# Designing a minibinder for an integration host factor-like protein

The target is the integration host factor-like helix-two turn-helix domain-containing protein from Actinomycetota.

Target sequence: MAAVNQIPSTVPQTPERTQQQRMDALRRANDIRSERARLKELLRTGQSAIVDILADPPACVHTAKVLDLLLAVPKYGRVKANRALERCRISPARTVNGLTPRQRKELLDIVGG

Starting binder sequence: SEEEEFRAELKFPIELIKKAKKAGDPEIREEALKLLKNIAKDAEESGGVVSEDLLQIAADVLQ

Backbone model:
Amino acid sequence: MAAVNQIPSTVPQTPERTQQQRMDALRRANDIRSERARLKELLRTGQSAIVDILADPPACVHTAKVLDLLLAVPKYGRVKANRALERCRISPARTVNGLTPRQRKELLDIVGG
Amino acid sequence: SEEEEFRAELKFPIELIKKAKKAGDPEIREEALKLLKNIAKDAEESGGVVSEDLLQIAADVLQ
Repeated sequence: MAAVNQIPSTVPQTPERTQQQRMDALRRANDIRSERARLKELLRTGQSAIVDILADPPACVHTAKVLDLLLAVPKYGRVKANRALERCRISPARTVNGLTPRQRKELLDIVGG
Repeated sequence: SEEEEFRAELKFPIELIKKAKKAGDPEIREEALKLLKNIAKDAEESGGVVSEDLLQIAADVLQ
């Protein structure tokens, strides 16, 4: 916290190091979203099951909204997906990593049934 | 809180697009635009609440 590099410095950072850090951060963010999109396609085609993803989430979906994953599954439209989340008392903005153990278990029961 | 999270997600690529335009760094600009596009797609899938803001931001950055 005290080491946050937001304090103005009299010695400017070199352009090459700053640009490399920015590109690395952008590439990491895009890689996560690309892998997430690929996982959603596997859910859409039935090659991966939503219950398996929620039980052992890969890193690319840790910060994804649970609603977004549900909507990738063909049998879940917006109404059905929102109803499932409401039954578990899960906010539609809740991320996979934000699920409590109770919420995860209840959601797994609903989507697995 | 959901709106705050969307704005925080947008802040990073927008700042980098602005810096890349000023520095003439098309590789960073392209990667940041890709991230902005992916965030906009996710927002539309979640209900489209911030889609109009994202379109305006994209238009501003592309000029």

Every structure and binding outcome described here comes from computation, and none has been measured.

## Design 1: F12R

F12R is predicted to make the binder far inferior to its parent, the best design so far, which here is the starting sequence. In binder helix 1, F12 rests against target A25 and L26. With arginine, no reliable binding arrangement emerges, perhaps because a positive charge suits neither this nonpolar patch nor the target arginines around it. A losing design is discarded, so the parent stays.

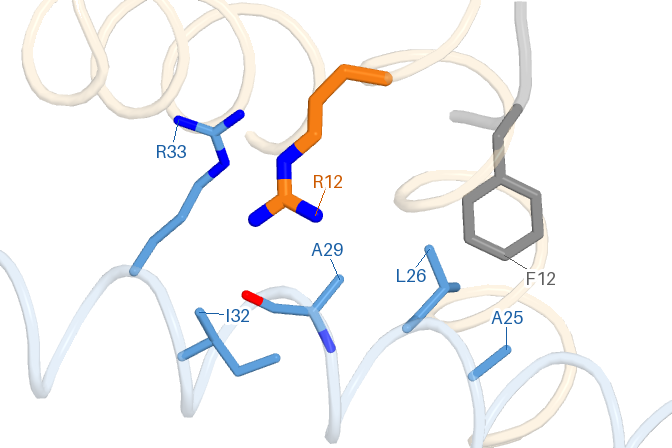
F12R is overlaid on the parent's pose near target A25, L26 and A29, with the old side chain gray, the new one orange and target residues blue. Each close-up shows one of several predicted models, with close polar atoms joined by dashes; the discussion ignores those that don't recur across predictions.

## Design 2: K19Q/L35I/G47A

Against the parent, K19Q/L35I/G47A ranks far lower for predicted binding. Binder K19 sits near the like-charged target R22, L35 in helix 2 lies against target A29 and N30, and loop residue G47 grazes target R78. The variant cannot be placed with confidence. Isoleucine branches closer to the backbone than leucine and may fit poorly, but the three effects are not separable.

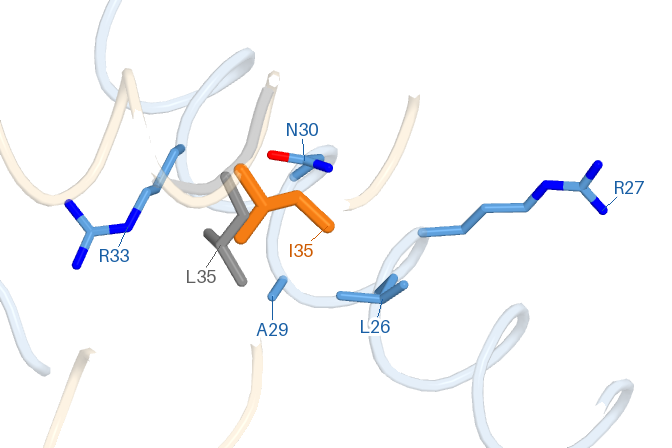
L35I is overlaid on the parent's pose beside target L26, A29 and N30.

## Design 3: E27L/E45K

When E27L/E45K is modeled, the complex is greatly destabilized. In binder helix 2, E27 touches target M23 and forms a salt bridge with target R27, while E45 has no steady partner. Losing that bridge and adding positive charge against an arginine-rich surface could both explain why no clear binding mode remains.

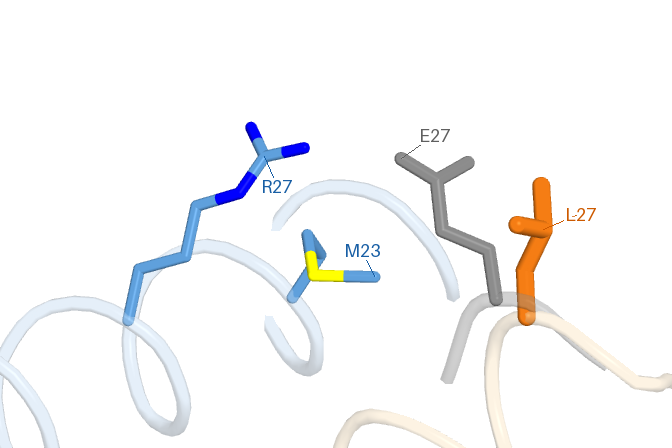
E27L is overlaid on the parent's pose with target M23 and R27.

## Design 4: E9A/L10M/F12Y

Once E9A/L10M/F12Y is introduced, the binder is expected to bind far more weakly, and its placement becomes uncertain. All three replacements lie in helix 1. Alanine cannot keep E9's salt bridge with target R33, and tyrosine adds a polar hydroxyl where F12 meets target A25 and L26. Binder L10 has no lasting contact. Any of the three could contribute.

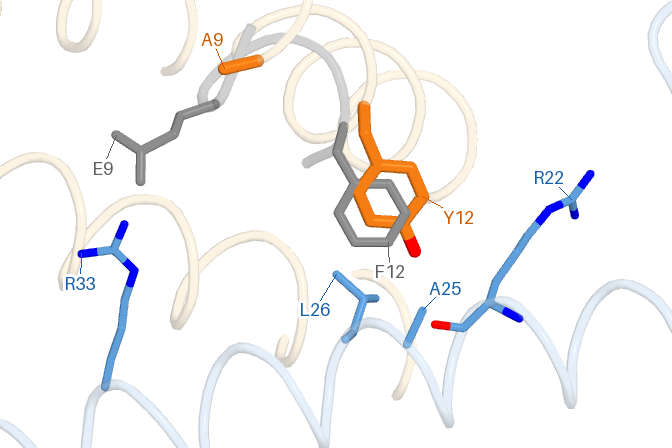
F12Y and E9A are overlaid on the parent's pose near target A25, L26 and R33.

## Design 5: L35T

For binding the target, L35T is predicted to be far inferior to the parent. Binder L35 nestles against target A29 and N30, with a backbone hydrogen bond to the latter, whereas the threonine variant finds no convincing pose. Threonine is shorter, more polar and less favorable in a helix, so this position probably needs leucine's nonpolar reach and shape.

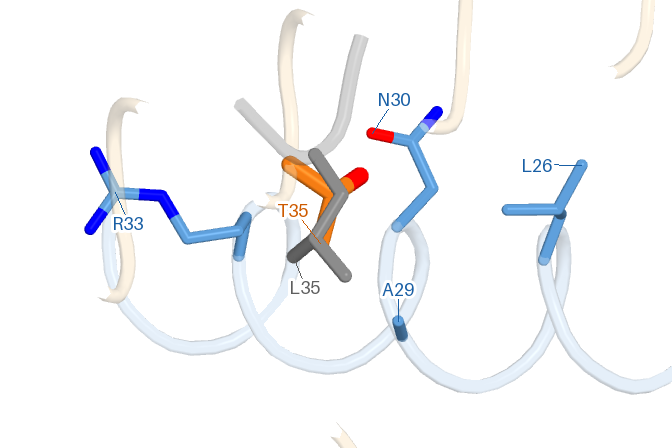
L35T is shown among target L26, A29, N30 and R33.

## Design 6: E9Y/E44D/V49T

Compared with the parent, E9Y/E44D/V49T ranks far lower in computed binding and yields no dependable complex. Tyrosine removes the charge that pairs binder E9 with target R33. Binder E44 in helix 2 and V49 in the following loop make no steady contacts, so the salt bridge is the visible suspect, though it is not tested alone.

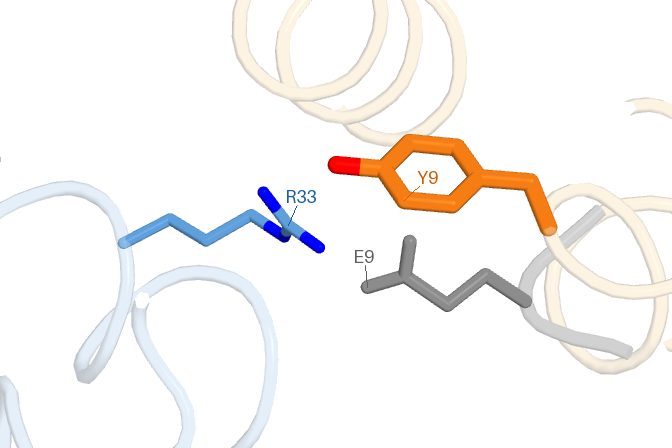
E9Y is overlaid on the parent's pose next to target R33.

## Design 7: S51Q

With S51Q, the modeled complex is stabilized. Binder position 51 lies in the loop between helices 2 and 3, and neither serine nor the longer glutamine touches the target consistently. The contacts do not explain the gain. This design becomes the parent, carrying Q51 forward.

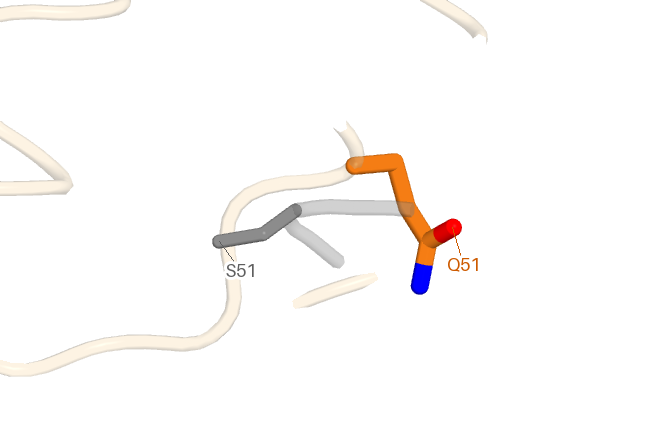
S51Q is shown with no target residue close enough to draw.

## Design 8: K34Q

Once K34Q is introduced, predicted binding becomes far weaker. K34, in binder helix 2, leans against target N30, and the glutamine variant has no well-defined position on the target. Lysine's long hydrocarbon stem may supply packing that the shorter amide cannot.

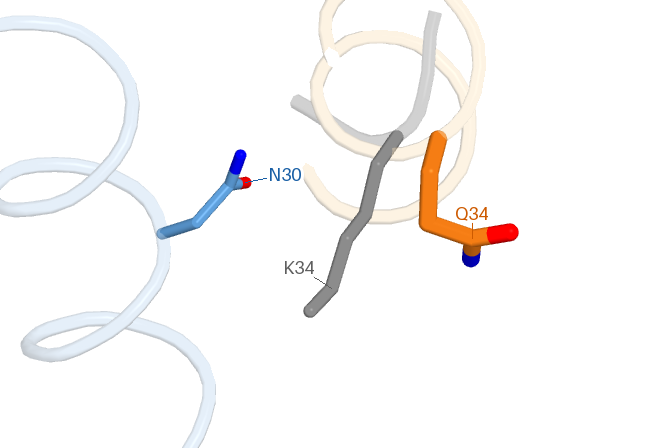
K34Q is overlaid on the parent's pose beside target N30.

## Design 9: S46T

S46T is expected to make the binder inferior to the parent. At the end of binder helix 2, S46 hydrogen-bonds to target D68. Threonine instead presses against that aspartate and makes a backbone hydrogen bond to target R78. Both side chains carry a hydroxyl, so the added methyl group may be an awkward fit.

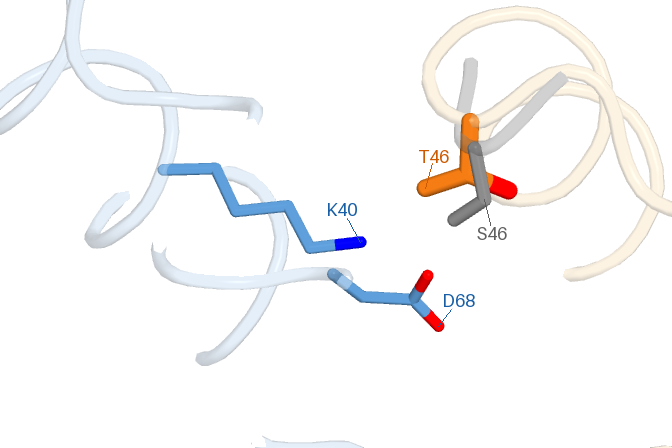
S46T is shown with target K40 and D68.

## Design 10: A23T/D42F

Benchmarked against the parent, A23T/D42F ranks far lower for predicted binding. Binder A23, in the first loop, only brushes target Q19, while D42 in helix 2 forms a salt bridge with target R33. Exchanging that carboxylate for a bulky ring plausibly explains why no credible pose is found, although A23T may contribute.

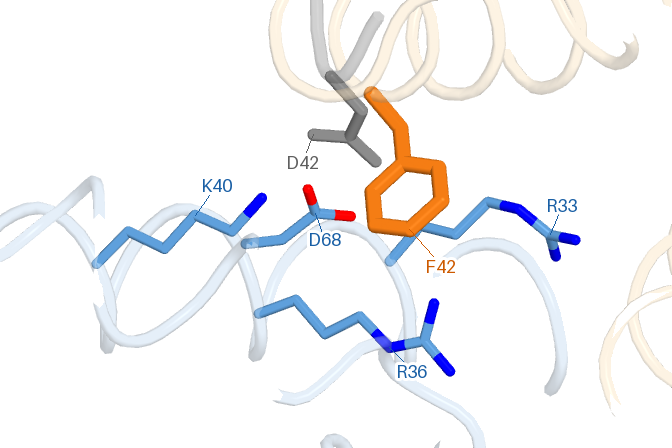
D42F is shown among target R33, R36, K40 and D68.

## Design 11: I28V

When I28V is modeled, the complex is strongly destabilized. Early in binder helix 2, I28 fits against target Q19 and M23. Valine, one carbon smaller, only skims target Q19, R22, M23 and L26. Being nonpolar is apparently not enough here: the side chain must also reach the surface.

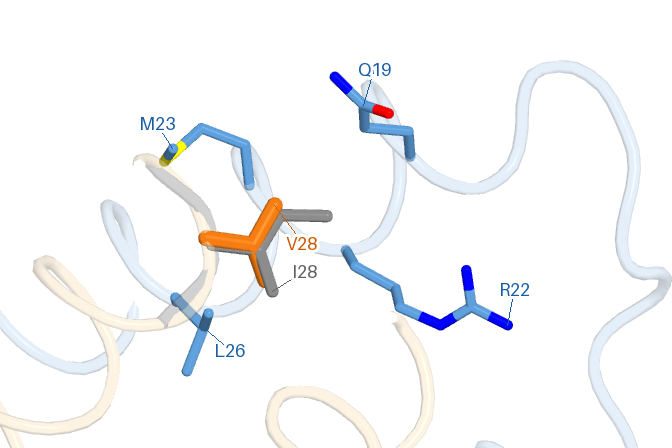
I28V is shown with target Q19, R22, M23 and L26.

## Design 12: E5P/F12L/N38K

With E5P/F12L/N38K in place, the design becomes a far weaker predicted binder with no settled pose. Binder E5 and F12 lack steady contacts in this parent, but N38 in helix 2 hydrogen-bonds to target N30 and lies against target R33. Lysine could repel that arginine, and proline could disrupt binder helix 1. Neither idea is tested separately.

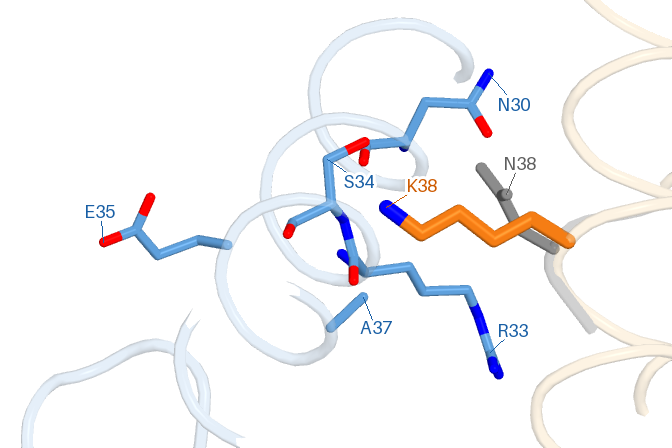
N38K is overlaid on the parent's pose near target N30, R33 and S34.

## Design 13: D42T

In computed binding, D42T leaves the binder far inferior to the parent. Neutral threonine cannot reproduce the salt bridge from binder D42 to target R33, and the variant cannot be reliably positioned. Since a small side chain fares as poorly as the design containing phenylalanine, lost charge is a likelier shared cause than bulk.

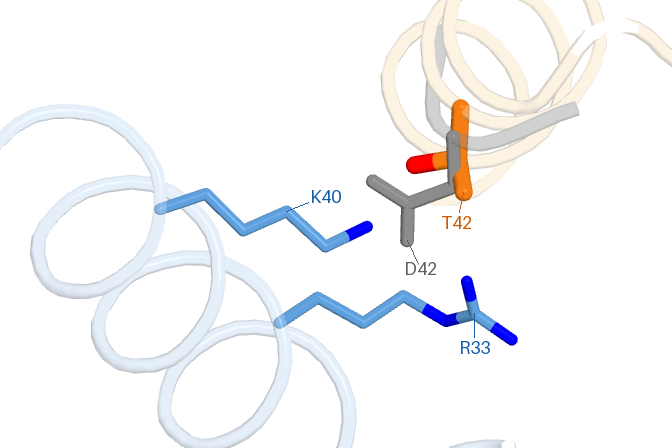
D42T is overlaid on the parent's pose with target R33 and K40.

## Design 14: D25N/G47Q

Set against the parent, D25N/G47Q ranks higher for predicted binding. Both are binder loop positions. N25 grazes target Q19 as aspartate does, and Q47 lightly touches target K65 as well as R78. Elsewhere, binder F12 and K19 gain packing against target A25 and R22, respectively. The benefit may therefore be indirect, and neither replacement can claim it alone. Both pass into the new parent.

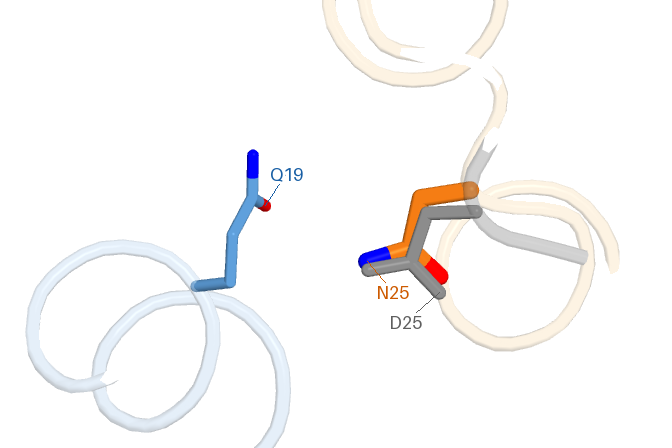
D25N is shown beside target Q19.

## Design 15: E31Q

Modeling E31Q greatly destabilizes the predicted complex. In binder helix 2, E31 lies across target M23, L26 and R27 and hydrogen-bonds to target N30. Glutamine keeps all of this except the R27 contact, suggesting that the negative charge matters beside that arginine.

The effects also spread. Binder E5 loses a salt bridge with target K65, and F12 leaves target A25 and L26. New contacts from binder E9, L16 and N25, to target T63, A25 and Q19 respectively, do not compensate.

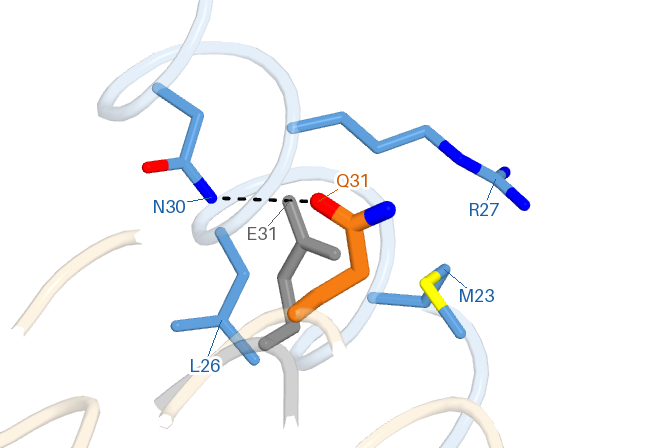
E31Q is shown among target M23, L26, R27 and N30.

## Design 16: N25D/G48S/V49I

Once N25D/G48S/V49I is introduced, the binder is expected to bind more weakly. Binder residue 25 still just brushes target Q19, and loop positions 48 and 49 have no steady partner before or after. The contacts offer no explanation for the decline.

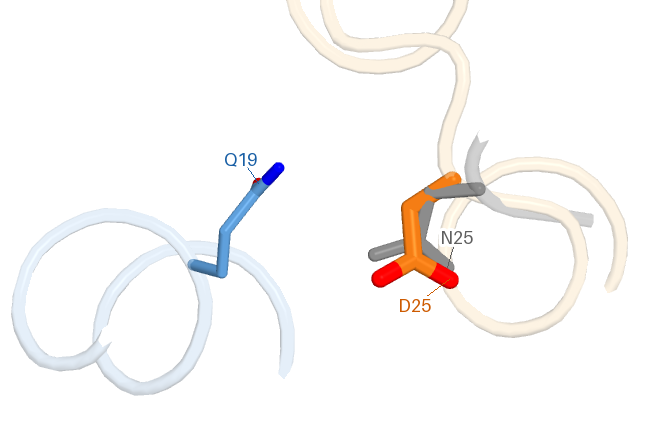
N25D is shown next to target Q19.

## Design 17: N25D/S46T

N25D/S46T is predicted to make binding far inferior to the parent's. Binder D25 loses its light touch on target Q19. T46 retains serine's hydrogen bonds to target D68 and R78 and adds packing against D68, so a broken hydrogen bond cannot explain both threonine results. Farther away, binder E5 loses target K65 and F12 loses target L26. The extra methyl may disturb how the binder sits, though N25D could share responsibility.

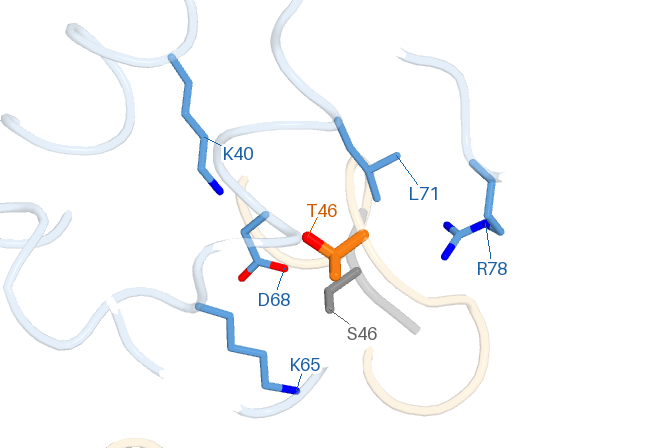
S46T is shown with target K65, D68, L71 and R78.

## Design 18: I14S/E30K/Q47G

Benchmarked against the parent, I14S/E30K/Q47G ranks far higher for predicted binding. Binder positions 14 (helix 1) and 30 (helix 2) have no steady target contact before or after, while the restored G47 trades glutamine's glancing contacts for a backbone hydrogen bond to target R78.

The whole pose shifts. Binder V49 now rests on target L67 and D68, and K41 approaches the like-charged target R33. In helix 1, E5 and E9 give up salt bridges with target K65 and R33, and F12 leaves target A25. Glycine's flexibility may help the loop settle, but earlier parents also have G47, so the other replacements probably matter. All three are carried forward.

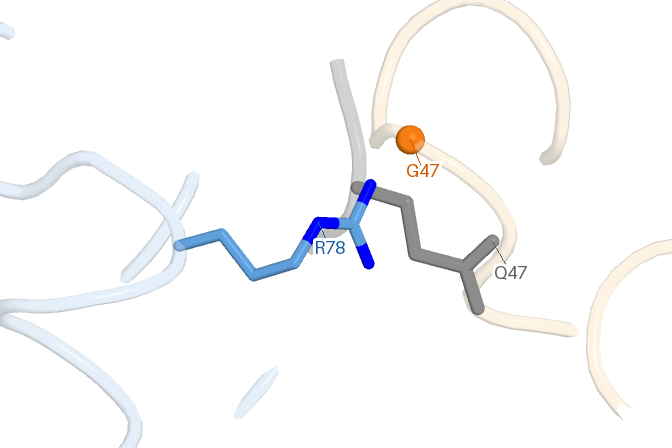
Q47G is shown near target R78, with the old binder overlaid on the new pose.

## Design 19: E9Q

When E9Q is modeled, the complex is greatly destabilized. Neither side chain at binder position 9 steadily touches the target in this pose, so direct contacts do not account for the result. Elsewhere, target N30 loses its packing with binder K34 and its backbone hydrogen bond with L35, and binder K41 moves away from target R33. The glutamate may help position helix 2 indirectly.

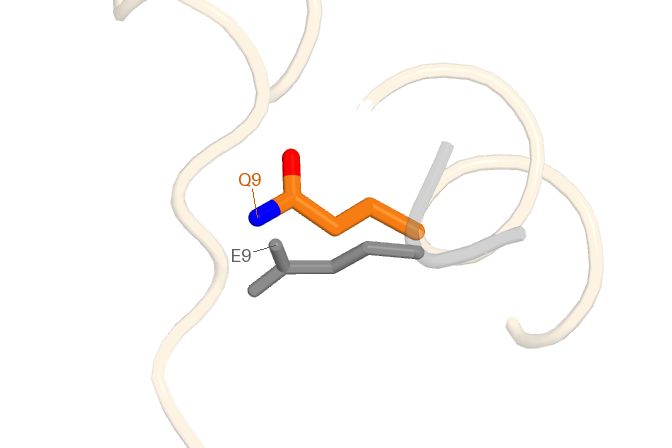
E9Q is shown with the old binder overlaid on the new pose and no target residue near enough to draw.

## The resulting binder

Design 18 is the best overall, with predicted binding far better than the start. Its net replacements are I14S/D25N/E30K/S51Q.

Final binder sequence: SEEEEFRAELKFPSELIKKAKKAGNPEIRKEALKLLKNIAKDAEESGGVVQEDLLQIAADVLQ

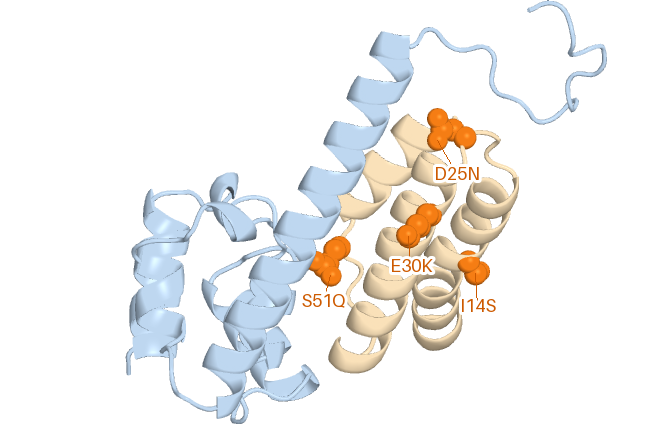
The whole final complex shows the target in pale blue and the binder in pale orange, with side chains that differ from the start as orange spheres.

## What this target wants from a binder

The predictions favor nonpolar packing along target M23, L26 and A29, bordered by acidic side chains that meet the target's arginines and lysine. Binder helix 2 supplies much of this: isoleucine at 28 for target R22 and M23, alanine at 32 for target L26, and leucine at 35 for target A29 and N30. Glutamate is favored at 31 beside target R27, lysine at 34 against target N30, and aspartate at 42 to pair with target R33.

In the final pose, the following loop and helix 3 carry the rest, although these contacts are largely untested. Binder G47 and V50 make backbone hydrogen bonds to target R78 and K65, V49 covers target L67, and Q51 now hydrogen-bonds to target R36. Acidic E52 and D53 form salt bridges with target K65 and R36. Nonpolar L54, I57 and V61 line the target helix from R36 back to R22.

The predictions disfavor shortening binder I28, making L35 small and polar, exchanging K34 for glutamine, branching S46, and neutralizing E31 or D42. They also favor keeping binder E9, so a residue without a steady target contact should not be assumed free to change.